The target is a bacterial thiazole biosynthesis protein.

Target sequence: MILILNGQPCDTAAGTVAQLLDEKGIDADGTAVAVSEQVVPRSQWESTPLTEGVAVEILTAVQGG

Starting antibody Fv, numbered sequentially along each chain: VH: EVQLQQSGGELAKPGASVKMSCKSSGYTFTKLDLHWAKQAAGAGLEWIGYIIPGTGGTAYNAAFKGKATLAADKSSSTAYMAAAALTSEDSAVYYCAREDNNYIDYWGQGTTLTVSS VL: DVLMTQAPLTLPVSLGDQASISCRSSQAFPAGDSTGYVEWYLQKPGQSPALLIYKASNRFSGVPDRFSGSGSGTDFTLKISRVEAEDLGVYYCFQVLFVPFTFGGGTKLEIK

All structures and binding outcomes here are computed, and none has been measured.

## Round 1: light 32

Q: Light G32, in CDR-L1, makes no steady contact with the target. What does G32->F do?

A: Predicted affinity increases, and the variant becomes the parent sequence for the next round. The phenylalanine lies against target A34, E37 and V39, probably covering surface that glycine cannot reach.

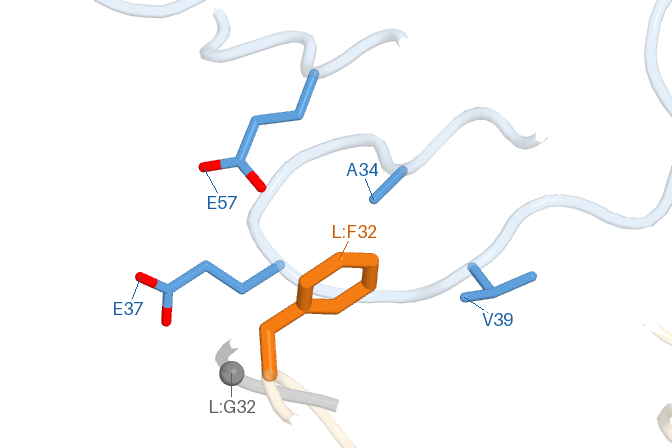
Light G32->F near target A34, E37, V39 and E57, with old side chains gray, new ones orange and target residues blue. These views use one predicted model apiece and draw its polar contacts as dashes; the description keeps to bonds found in a majority of the models.

## Round 2: heavy 50

Q: Heavy Y50, in CDR-H2, rests on target S43 and hydrogen-bonds to its backbone. What follows from Y50->Q?

A: Predicted affinity decreases sharply, so the parent stays. The complex cannot be modelled with confidence. Glutamine can form hydrogen bonds, but may lack the reach and rigid ring needed here.

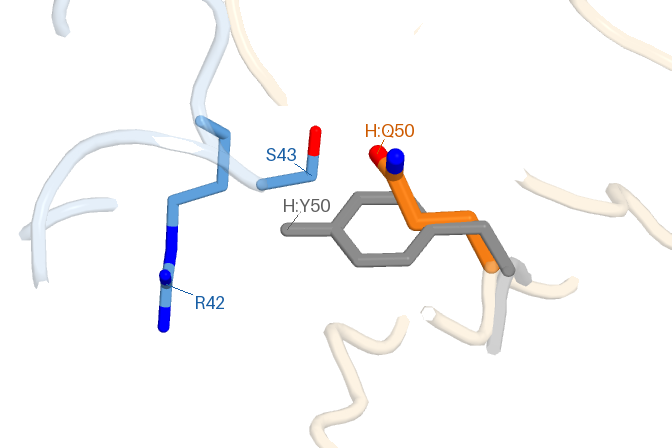
Heavy Y50->Q beside target R42 and S43.

## Round 3: heavy 33 and 50

Q: Heavy D33, in CDR-H1, also hydrogen-bonds to target S43. How does heavy D33->A/Y50->H fare?

A: The pair is dropped because predicted affinity decreases. Alanine only grazes S43, while histidine sits against target R42 and S43 without tyrosine's hydrogen bond. Heavy E99 gains a bond to S43, apparently too little to replace the two lost.

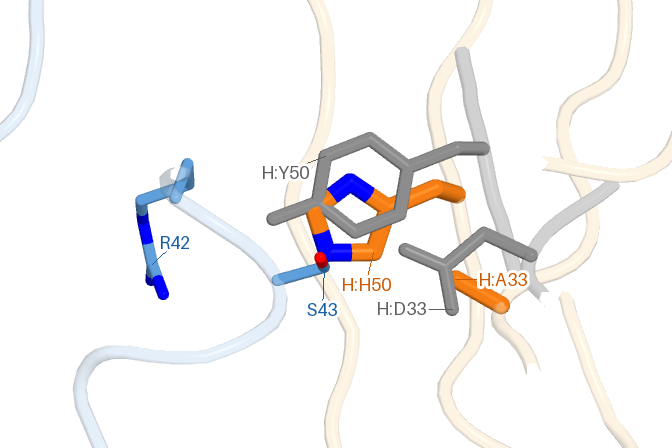
Heavy D33->A/Y50->H with target R42 and S43.

## Round 4: light 37, 96 and 98

Q: Light Y37 in CDR-L1 touches target V39. In CDR-L3, V96 has no steady contact and F98 covers target G30, T31, A32, L59 and A61. What about light Y37->L/V96->T/F98->M?

A: Predicted affinity increases, and all three carry forward. Leucine keeps V39, threonine stays clear of the target, and methionine adds T60 to phenylalanine's contacts. Heavy K65 gains a salt bridge with target D29, while light F32 loses V39. Flexible methionine may fit the surface better, but no substitution can be credited alone.

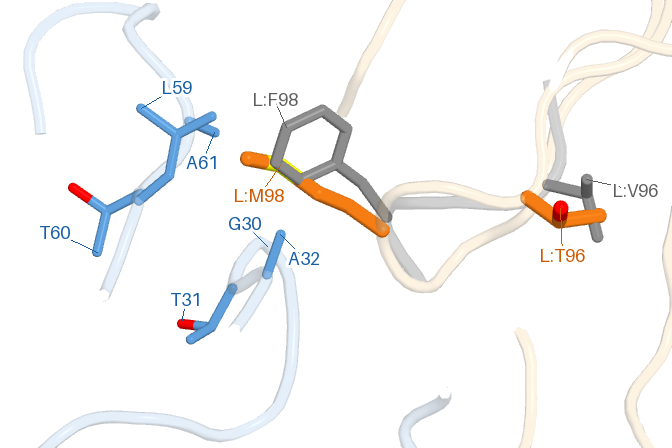
Light F98->M and V96->T with target G30, T31, A32 and L59 to A61.

## Round 5: light 27 and 30

Q: In CDR-L1, light Q27 now touches target A61 and V62 and hydrogen-bonds to the backbone of T60 and V62. Light P30 touches L59. What comes of Q27->I/P30->W?

A: Both join the parent, as predicted affinity increases. Isoleucine keeps only A61, and light M98 loses T60, but tryptophan spreads across target A32, V33, A34, V39, E57 and L59. Burying this largely nonpolar strand surface plausibly outweighs the lost hydrogen bonds, though neither substitution is tested separately.

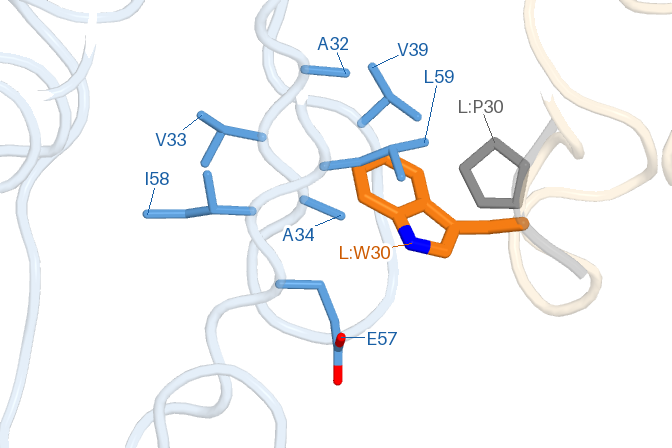
Light P30->W over target A32 to A34, V39 and E57 to L59.

## Round 6: light 33

Q: Light D33, in CDR-L1, now just brushes target E37. How does D33->P compare?

A: Predicted affinity increases, and proline is retained. It grazes target E37 and Q38, while light F32 loses A34, so contacts explain little. Proline may stiffen the loop, or help by removing a negative charge near E37.

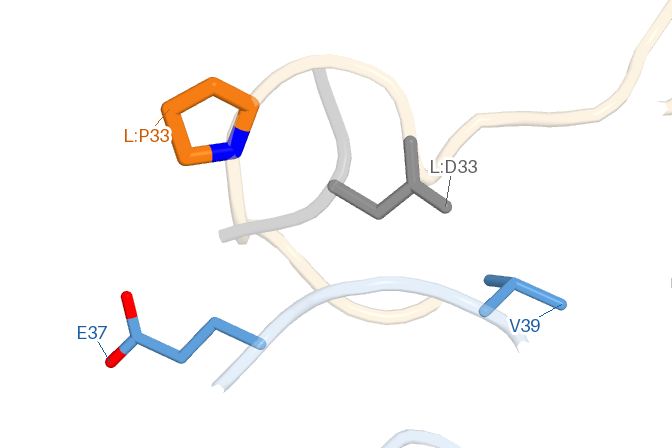
Light D33->P near target E37 and V39.

## Round 7: heavy 32

Q: Heavy L32, in CDR-H1, has no steady target contact. What happens with L32->A?

A: Predicted affinity decreases, and leucine stays. Alanine makes no contact either, yet light F32 trades target E57 for A34 and light L97 loses V39. Leucine may support the binding loops indirectly.

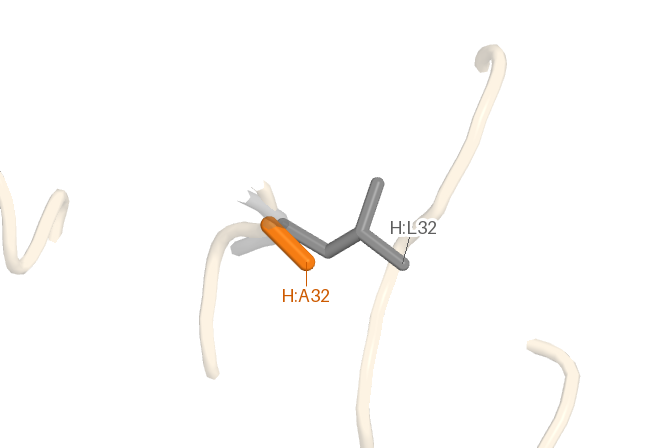
Heavy L32->A, with no target residue close enough to draw.

## Round 8: heavy 102

Q: Heavy N102, in CDR-H3, hydrogen-bonds to the backbone of target V39 and leans on P41. What does N102->I do?

A: A large decrease in predicted affinity leaves the parent in place. Isoleucine holds neither contact. Its side chain cannot form the hydrogen bond, and its branched shape may fit poorly.

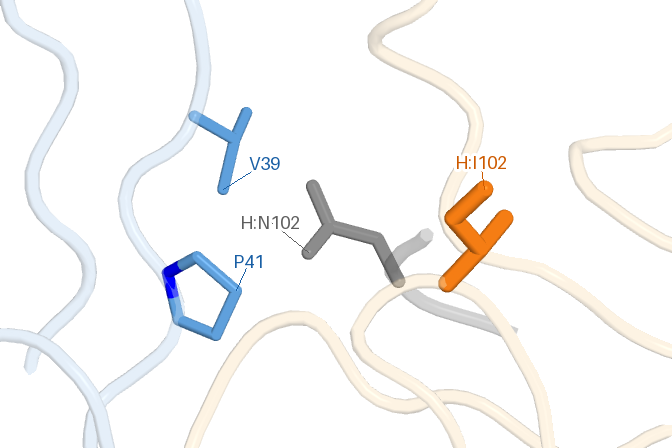
Heavy N102->I beside target V39 and P41.

## Round 9: light 34

Q: Light S34, in CDR-L1, makes no lasting contact with the target. What is the effect of S34->G?

A: Predicted affinity is essentially unchanged, and the parent keeps serine. Glycine also stays off the target, suggesting that this side chain contributes little.

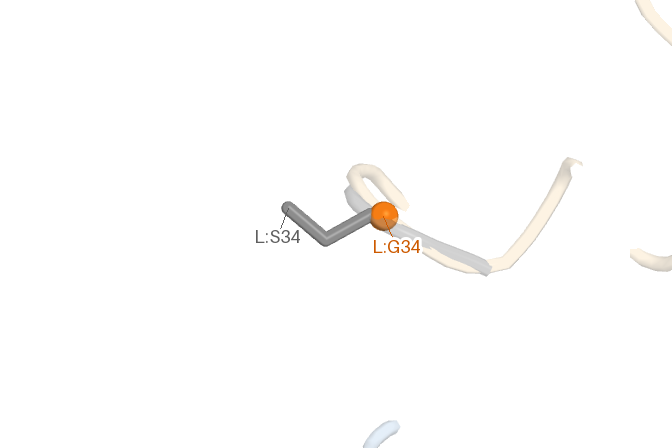
Light S34->G, with no target residue within drawing range.

## Round 10: heavy 32 and 102

Q: Heavy L32 lies off the target, while heavy N102 engages V39 and P41. How does L32->A/N102->L fare?

A: Predicted affinity decreases, and neither is kept. Leucine at 102 touches P41 but lacks the hydrogen bond. Alanine again makes no contact, light F32 gains target A34, and light L97 loses V39. Since L32->A is unfavorable alone, the share due to N102->L is uncertain.

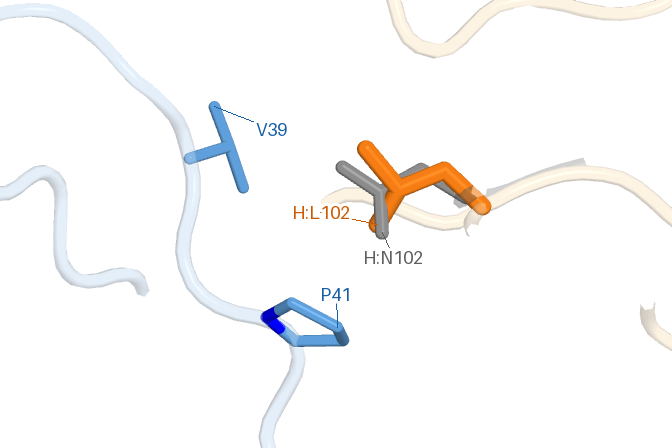
Heavy N102->L beside target V39 and P41.

## Round 11: light 32 and 35

Q: In CDR-L1, light F32 now lies on target E37 and E57, and light T35 on V39. What follows from F32->M/T35->W?

A: The parent stands, since predicted affinity decreases. Methionine loses steady contact, while the new tryptophan covers target A32, V33, A34, V39, E57 and L59, and light M98 regains T60. Light W30 already covers that patch in the parent, so a second tryptophan may be redundant or crowd the loop. Losing the phenylalanine ring could also account for the result.

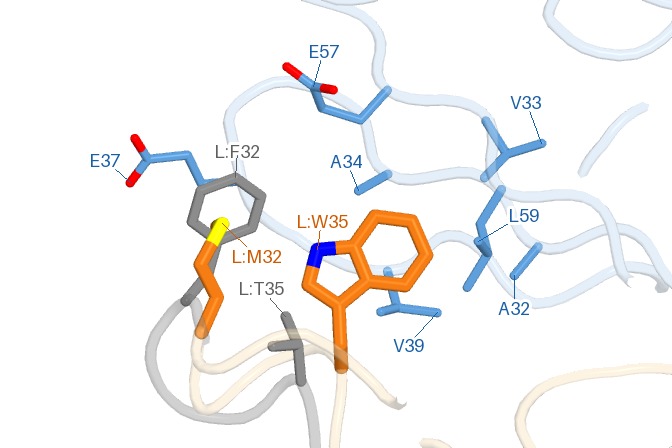
Light F32->M/T35->W with target A32 to A34, E37, V39, E57 and L59.

## Round 12: light 30 and 37

Q: Light W30 spans target A32 to A34, V39, E57 and L59, and light L37 touches V39. What about W30->Q/L37->V?

A: Predicted affinity decreases steeply, and both are discarded. Neither new side chain holds a contact, and light T35 loses V39. Light F32 shifts from target E37 and E57 to A32 and V33, and light I27 reaches L59. These shifts seem unable to restore the nonpolar coverage lost at the two positions.

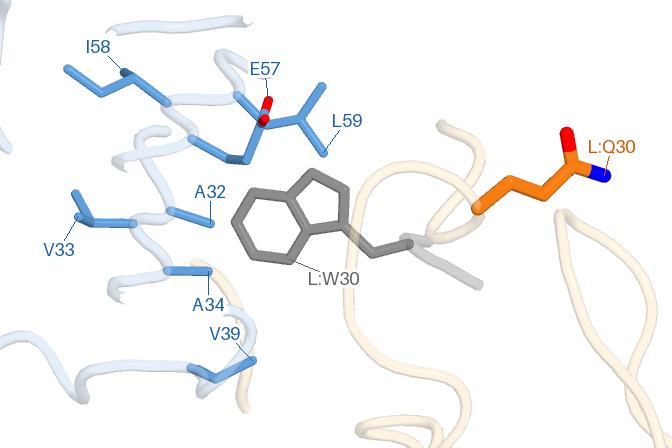
Light W30->Q over target A32 to A34, V39 and E57 to L59.

## Round 13: heavy 103

Q: Heavy Y103, in CDR-H3, has no steady contact with the target. What does Y103->V do?

A: Predicted affinity holds about level, so the parent is unchanged. Valine makes no contact either, and the ring appears dispensable.

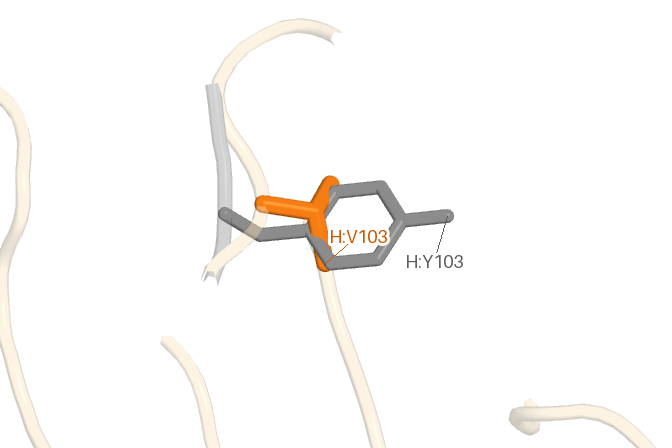
Heavy Y103->V, with no target residue near enough to show.

## Round 14: light 98

Q: Light M98, in CDR-L3, lies across target G30, T31, A32, L59 and A61. What comes of M98->H?

A: Predicted affinity decreases greatly, and methionine stays. No reliable binding arrangement emerges. Phenylalanine and methionine both fit this mostly nonpolar surface, so histidine's polarity is a likelier problem than its ring.

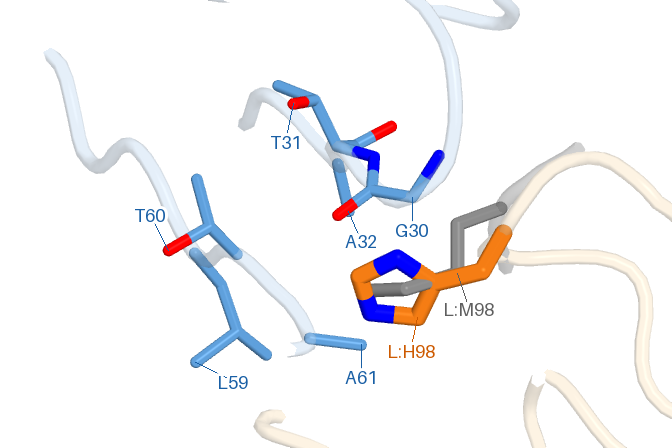
Light M98->H laid onto the parent's pose, with target G30 to A32 and L59 to A61.

## Round 15: heavy 50 and 102

Q: Heavy Y50 and N102 hydrogen-bond to the backbone of target S43 and V39, respectively. How does Y50->F/N102->S compare?

A: Predicted affinity decreases, and the pair is set aside. Phenylalanine rests on target R42 and S43 but has no hydroxyl to bond with. The shorter serine makes no steady contact, and light F32 gains target A34. Both lost hydrogen bonds may matter, though their effects cannot be separated.

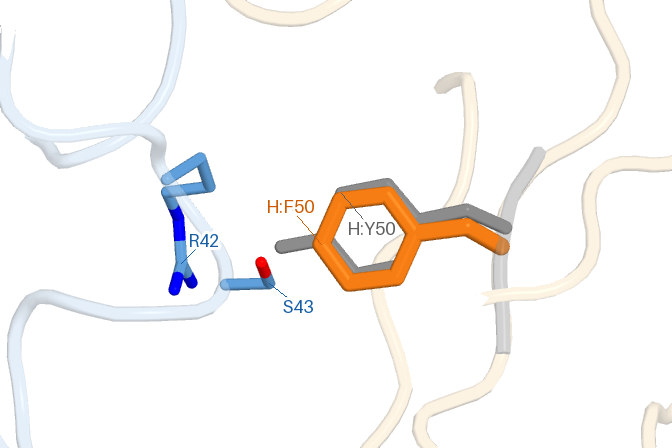
Heavy Y50->F beside target R42 and S43.

## What the target wants

The best design comes from round 6. It carries light Q27->I/P30->W/G32->F/D33->P/Y37->L/V96->T/F98->M with the heavy chain unchanged, and its predicted affinity is far above the start.

Final sequence: VH: EVQLQQSGGELAKPGASVKMSCKSSGYTFTKLDLHWAKQAAGAGLEWIGYIIPGTGGTAYNAAFKGKATLAADKSSSTAYMAAAALTSEDSAVYYCAREDNNYIDYWGQGTTLTVSS VL: DVLMTQAPLTLPVSLGDQASISCRSSIAFWAFPSTGLVEWYLQKPGQSPALLIYKASNRFSGVPDRFSGSGSGTDFTLKISRVEAEDLGVYYCFQTLMVPFTFGGGTKLEIK

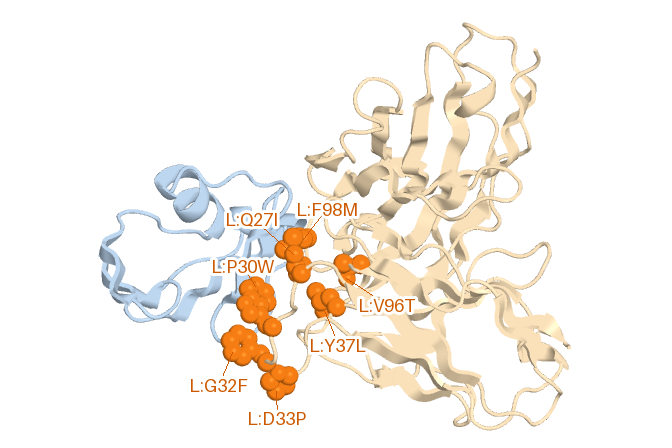
The final complex, with the target pale blue, the binder pale orange and substituted side chains as orange spheres.

The predictions favor broad nonpolar coverage of the target's strands by the light chain. That means a large aromatic at light 30 over A32 to A34, V39, E57 and L59, phenylalanine at light 32 near E37 and E57, and a hydrophobic side chain such as methionine at light 98 between A32 and A61. Light T35, L37 and L97 surround target V39, light I27 touches A61, and light V99 rests on R42 while bonding backbone to backbone with G30. At light 33, proline is preferred to aspartate.

On the heavy chain, they favor well-placed hydrogen bonds: D33 and Y50 to target S43, with I52 alongside, and N102 to the V39 backbone. Light 34 and heavy 103 tolerate the substitutions tried. The predictions discourage removing those heavy-chain hydrogen bonds, putting polar side chains at light 30 or 98, trading the ring at light 32 for a second tryptophan at 35, and trimming heavy L32, even though it makes no steady contact with the target.